Designing a minibinder against a gammaproteobacterial transcription elongation factor

The target is a transcription elongation factor from Gammaproteobacteria, possibly a single domain of it.

Target sequence: MPADFNKAQLHDLILNALQGLVDNAQAAVDRAYEAATHEENIAENKYDTLGLEASYLTQGQSRRLAQCESDLAAFKALTPRPFSANDPITIGALVQVIDDKNREQAFFLGPSAGGVKVRFQECDVVMITPEAPLGKALLNGAVGDEIAVPISGRVARYEITHIN

Starting binder: SNIDLENFNFQGNKEELKELIKEYKAEGRMEEIVKAYLLQWYGIPDVDEEDMEEVKKEFLSLL

A model of the two together, with the target as the first chain:
Amino acid sequence: MPADFNKAQLHDLILNALQGLVDNAQAAVDRAYEAATHEENIAENKYDTLGLEASYLTQGQSRRLAQCESDLAAFKALTPRPFSANDPITIGALVQVIDDKNREQAFFLGPSAGGVKVRFQECDVVMITPEAPLGKALLNGAVGDEIAVPISGRVARYEITHIN
Amino acid sequence: SNIDLENFNFQGNKEELKELIKEYKAEGRMEEIVKAYLLQWYGIPDVDEEDMEEVKKEFLSLL
Repeated sequence: MPADFNKAQLHDLILNALQGLVDNAQAAVDRAYEAATHEENIAENKYDTLGLEASYLTQGQSRRLAQCESDLAAFKALTPRPFSANDPITIGALVQVIDDKNREQAFFLGPSAGGVKVRFQECDVVMITPEAPLGKALLNGAVGDEIAVPISGRVARYEITHIN
Repeated sequence: SNIDLENFNFQGNKEELKELIKEYKAEGRMEEIVKAYLLQWYGIPDVDEEDMEEVKKEFLSLL
């Protein structure tokens, strides 16, 4: 298993991915706004309902944009640091595991943006948060720990193999 | 509308999840929301049939 990595490089990759999500959310807000303003040129009450629907769409897209911006800000405030096998897993740790299907997986324990994925050193790294069941189970863990996470109707098992 | 599941944060509130489940159920797209949920909440990259059916059942029970 590769032992080398650059936490600053990973941090930059995460920030770039989160910026991409902000850009996509902003574009969605722009499209919803254009739809709402296009409707204002239509006479009669039949378009009051369409204007209301466009307003709801714009509000929802603005809420998503605010979430993406909050995610980016939270990771910008994070200072990348290395973890060793003897450090407890906390926010900022890159954790590698083997799951119960013998797949090697890598997670970054982050303050938000669960499910976001980046490619780092030819591996996918998935963001996971301490509020998520897997994130809770990883928190304060160490290399060699076996963790069990209940999922609807079964238990998923992981072994922590590397922390950085 | 067009909620992008890859950008949706399931860490929000349960009421938003219920509304998404209703929307995706009505459109016949339950597998998509289950996959996004399991990735974001459990880090599962490839959802097998057993997990899919169990999580679908759990989601439907929320409605």

Nothing here is measured; every structure and every effect on binding is a model's prediction.

1. Problem: Is the binder substitution Q11→N tolerated without loss of affinity? Solution: Yes, predicted affinity is essentially unchanged. Neither amide at this loop position makes lasting contact with the target, so shortening it probably costs little. The starting binder remains the parent, the best design so far.

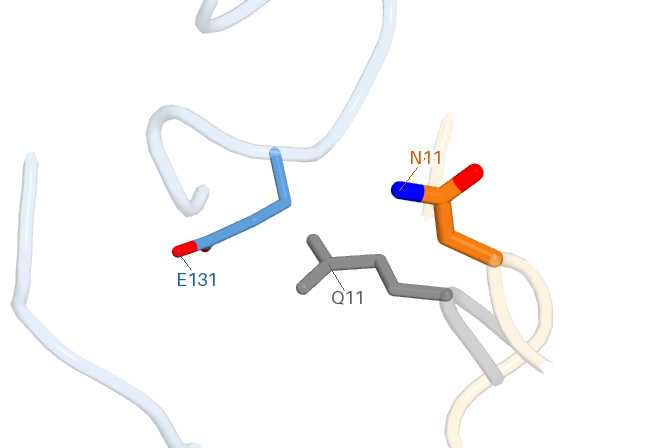
Q11→N near target E131, with the old binder laid onto the new pose; the old side chain is gray, the new one orange and the target blue. Here and below, any dashes link polar atoms that lie close in one sampled model; the text follows the consensus of the predictions, so the two can differ.

2. Problem: Predict the direction in which D51→I shifts affinity. Solution: Downward; affinity is expected to drop. In binder helix 3, D51 lies against target R154 and forms a salt bridge with it. Isoleucine cannot be placed reliably, but its lack of charge is a plausible cause. D51 stays.

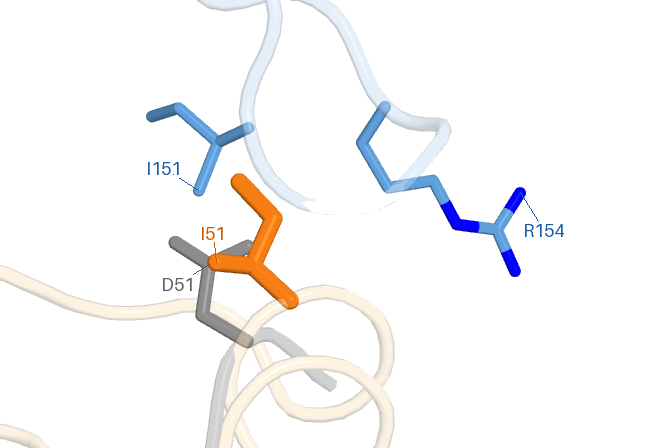
D51→I with target I151 and R154.

3. Problem: True or false: P45→S weakens binding. Solution: False; predicted binding barely shifts. The binder's loop proline rests on target strand residues R103 and Q105, whereas serine only grazes target K117 and V126. The proline's contacts seem dispensable, though the parent retains it.

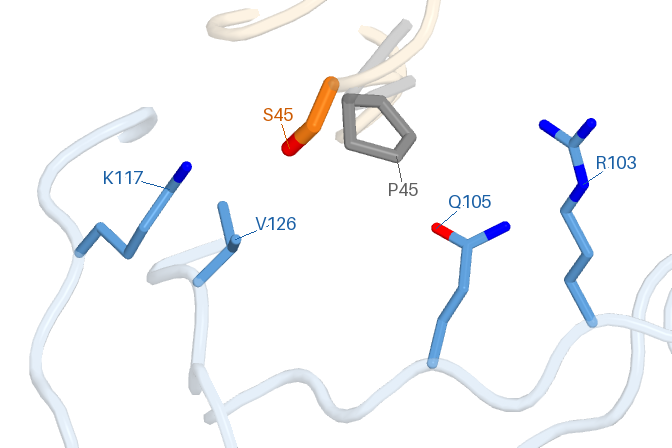
P45→S with target R103, Q105, K117 and V126.

4. Problem: Give me a call on V55→G: keep, cut, or indifferent? Solution: Cut; modelled binding worsens. Valine only brushes target S152, and glycine has no stable contact. Binder E58 loses its hydrogen bond to S152, although binder E6 gains a salt bridge with target K117. Glycine may loosen helix 3, which holds both positions 55 and 58.

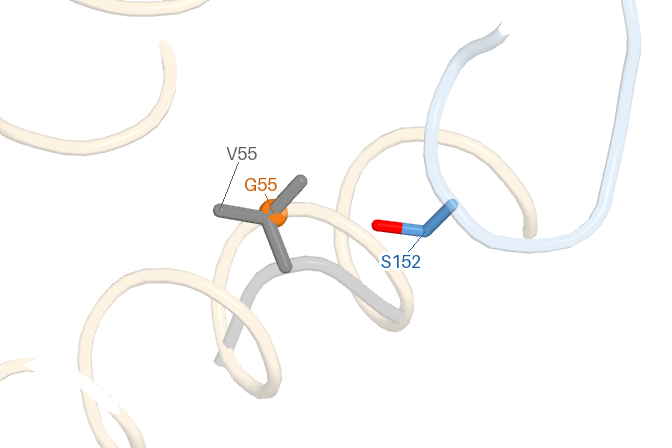
V55→G with target S152.

5. Problem: Report the expected outcome of E54→N relative to the parent. Solution: Binding is predicted to improve. In binder helix 3, glutamate merely skims target loop residues S152 and G153. Asparagine settles against S152 and hydrogen-bonds to it through the binder backbone, while binder P45 loses contact with target R103. A shorter, neutral side chain may let the helix approach this loop. This mutant becomes the parent.

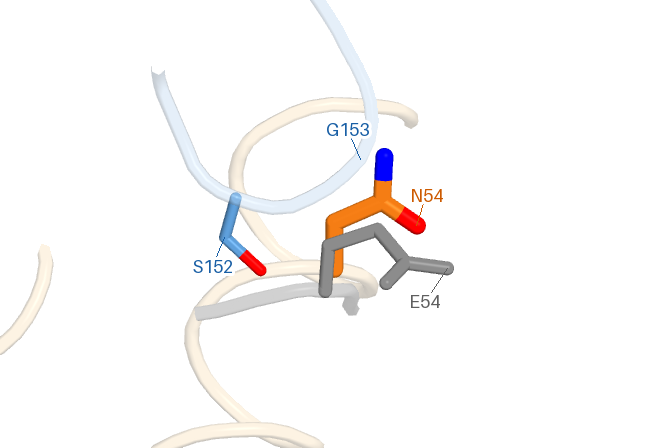
E54→N with target S152 and G153.

6. Problem: I'm curious: does L38→V hold the target more firmly than the parent does? Solution: No, far less firmly, by prediction. In binder helix 2, valine presses on target I151, which leucine hardly reaches, but the binder shifts position. Binder N7 and Q11 gain contacts with target L21 and T129, respectively, while binder L39 leaves target G115 and binder N54 loses its backbone bond to target S152. The rearrangement may cost more than it gains, and L38 stays.

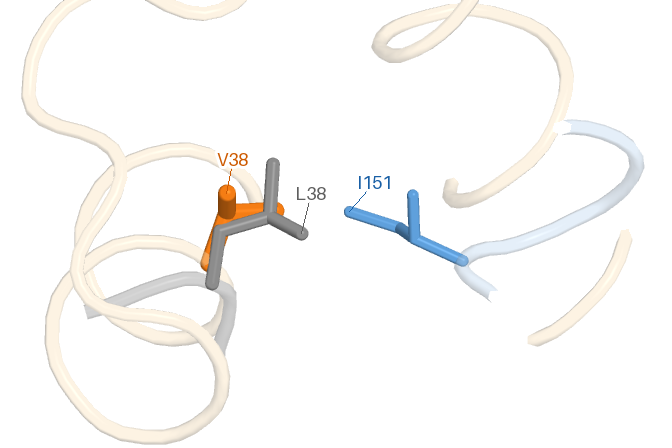
L38→V with target I151.

7. Problem: Is Y42→V tolerated without loss of affinity? Solution: No, computed affinity falls. From binder helix 2, tyrosine spans the target's nonpolar P133, V149 and I151; valine retains only I151. The binder moves and gains backbone hydrogen bonds to target Y158, L134 and R103, which apparently cannot replace the ring's broad coverage. Y42 stays.

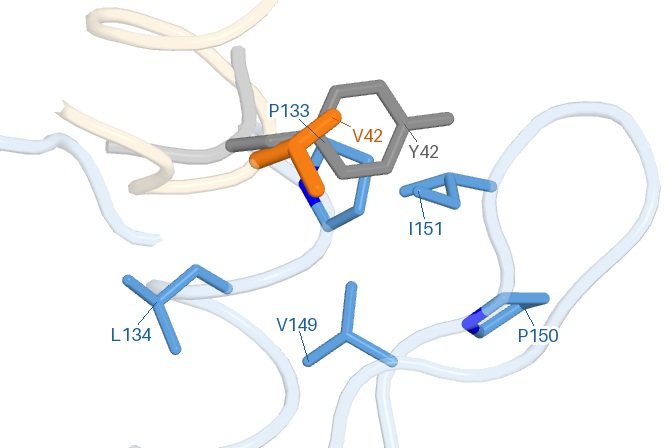
Y42→V with target P133, L134, V149, P150 and I151.

8. Problem: Predict which way N13→D and W41→Q together shift affinity. Solution: Upward; affinity is expected to rise. Binder loop position 13 has no persistent target contact before or after. In helix 2, glutamine keeps tryptophan's contacts with target A132 and P133, gives up E131, and adds a backbone-to-backbone hydrogen bond with target L134. Binder Q11, L38 and P45 now meet target E131, I151 and R103, respectively. Less bulk may seat the helix better, but neither substitution is tested alone. Both enter the parent.

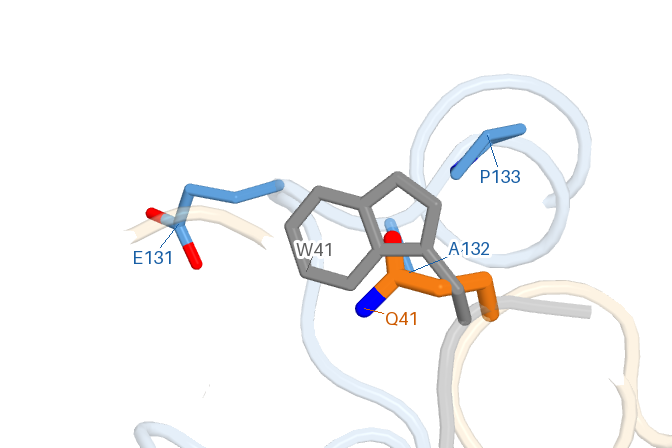
W41→Q with target E131, A132 and P133.

9. Problem: True or false: E58→K makes a weaker binder. Solution: False; modelled binding hardly moves. In binder helix 3, glutamate's hydrogen bond to target S152 gives way to a glancing lysine contact, and binder N54 loses its backbone bond to that serine. Neither bond appears essential. The parent keeps E58.

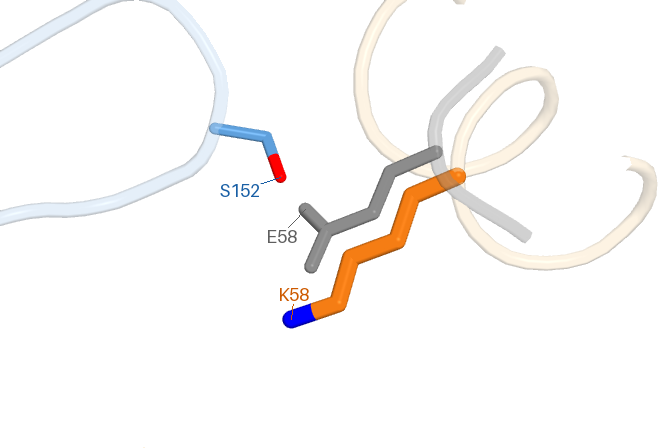
E58→K with target S152.

10. Problem: Make a call on D48→W: keep, cut, or indifferent? Solution: Cut; predicted binding worsens. The binder's loop aspartate forms a salt bridge with target K101. Tryptophan leans on target K101 and R154 instead, but these positive residues probably favor an opposite charge over added bulk.

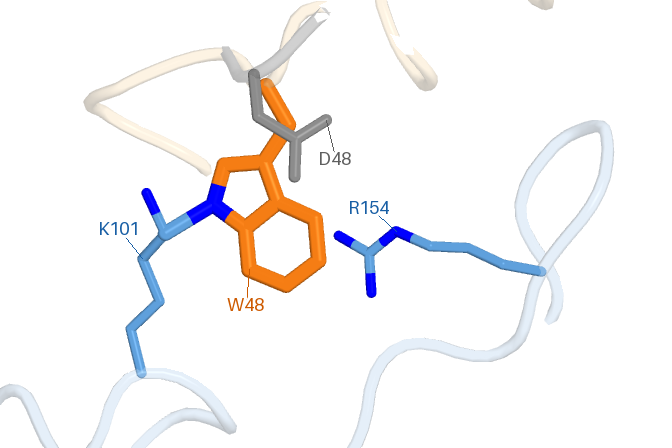
D48→W with target K101 and R154.

11. Problem: Report how N54→Y should compare with the parent. Solution: Binding is expected to be impaired. Asparagine nestles against target S152, with hydrogen bonds involving each partner's backbone; tyrosine trades these for contact with target G153. The ring may be too large for that close polar fit, and N54 stays.

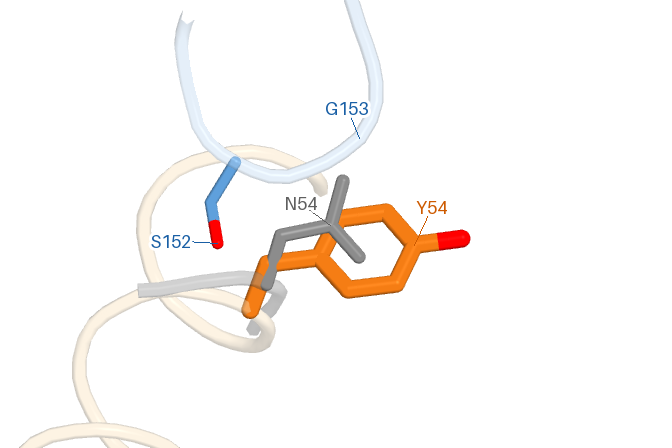
N54→Y with target S152 and G153.

12. Problem: I'd welcome your insight: does P45→I leave the target more firmly bound? Solution: No, about as firmly in the model. Isoleucine exchanges target R103 and Q105 for K117, D124 and V126. Binder Q11 and L38 lose their packing, and binder Y42 its backbone bond to target Y158. Gains and losses may cancel, and the parent is unchanged.

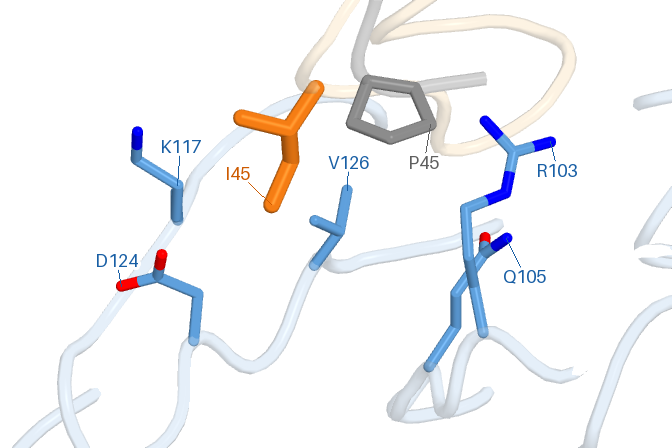
P45→I with target R103, Q105, K117, D124 and V126.

13. Problem: Is Y42→R tolerated without loss of affinity? Solution: No, predicted affinity falls sharply. Arginine preserves the contacts with target P133, V149, I151 and Y158 and adds a hydrogen bond to the target's P150 backbone. Binder I44 gains contact with I151, while binder N54 loses its backbone bond to target S152. These changes hardly explain so large a drop; placing a charge on a nonpolar patch might. Y42 stays.

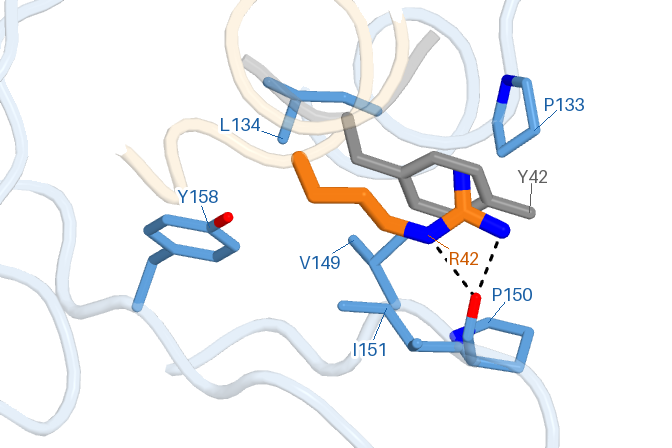
Y42→R with target P133, L134, V149, P150, I151 and Y158.

14. Problem: Predict the direction in which I33→L with N54→E shifts affinity. Solution: Steeply downward, by prediction. Position 33, in binder helix 2, has no regular target contact with either residue. Glutamate at 54 loses asparagine's hydrogen bonds and scarcely reaches target S152. The binder repositions, its Q11 losing packing against target E131 and its E6 gaining a backbone hydrogen bond to target R64. Reversing mutant 5 probably contributes, but the share of I33→L is unknown. Neither is kept.

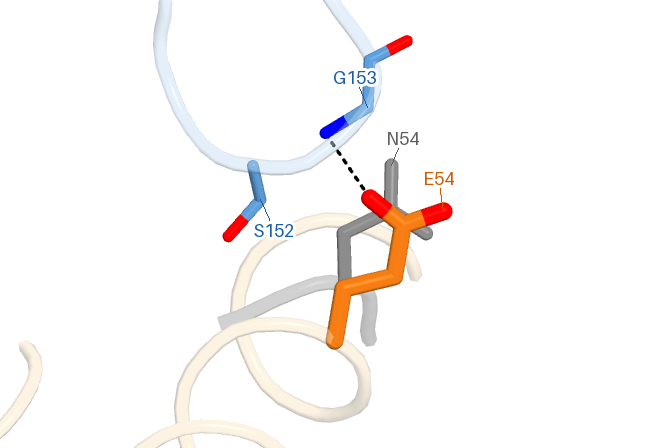
N54→E with target S152 and G153.

15. Problem: True or false: Q11→N weakens the current parent's binding. Solution: False, it is predicted to bind more strongly. Both residues lie against target E131 and hydrogen-bond to its backbone, so the contacts leave the gain unexplained. Unlike in mutant 1, this loop position now engages the target, which may be why its length matters. This mutant becomes the parent.

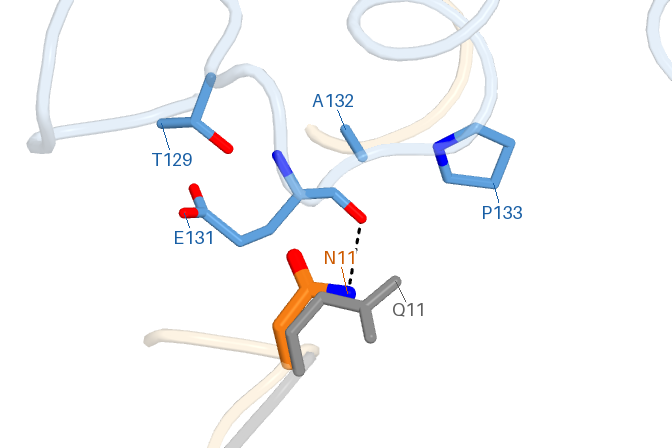
Q11→N with target T129, E131, A132 and P133.

16. Problem: Give me a call on Y42→W: keep, cut, or indifferent? Solution: Indifferent; computed binding is flat. Tryptophan retains tyrosine's contacts and also meets target P150, hydrogen-bonding to its backbone. Either aromatic side chain seems to cover the patch adequately, and Y42 stays.

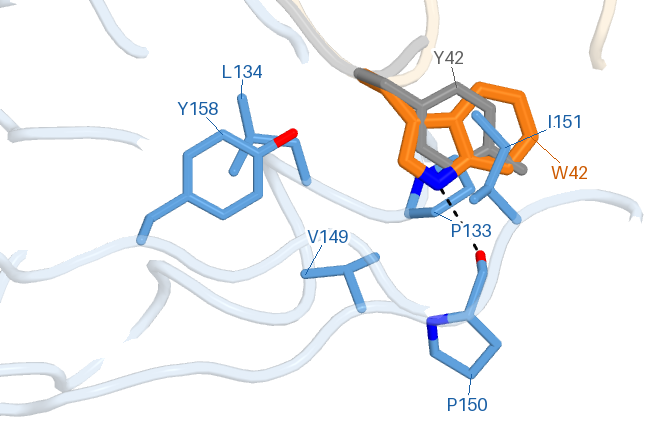
Y42→W with target P133, L134, V149, P150, I151 and Y158.

The best design is mutant 15, carrying Q11→N, N13→D, W41→Q and E54→N. It is predicted to bind far better than the starting binder, with a confidently modelled interface.

Final binder: SNIDLENFNFNGDKEELKELIKEYKAEGRMEEIVKAYLLQQYGIPDVDEEDMENVKKEFLSLL

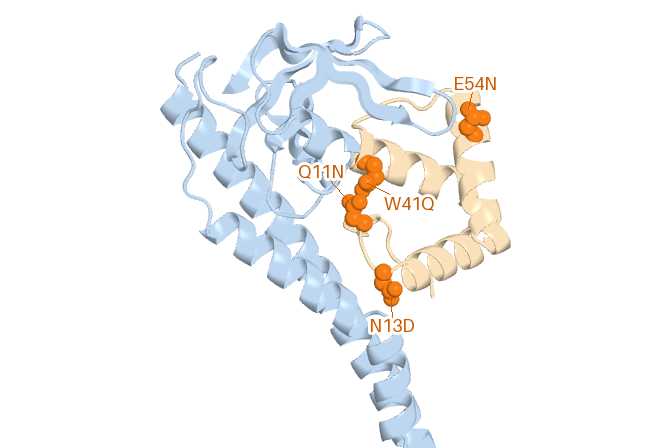
The final complex, with the target pale blue, the binder pale orange and side chains that differ from the start as orange spheres.

The predictions favor an aromatic residue at binder position 42, covering target P133, V149 and I151, and aspartates at binder 48 and 51, facing target K101 and R154. They favor asparagine at binder 54, against target S152, and at binder 11 once that loop reaches target E131. Binder Q41, beside target A132 to L134, is supported only together with D13.

In the final model, binder L39 and Q40 also rest on target V126 and G114–G115, while binder D4, N7 and E16 make polar contacts with target R64, D71 and R63, though none of these positions is varied. Binder positions 45 and 58 tolerate the alternatives tried.

The predictions disfavor valine or arginine at binder 42, hydrophobic replacements at 48 or 51, glutamate or tyrosine at 54, and valine at 38 or glycine at 55, where even a lightly touching helix residue appears to matter.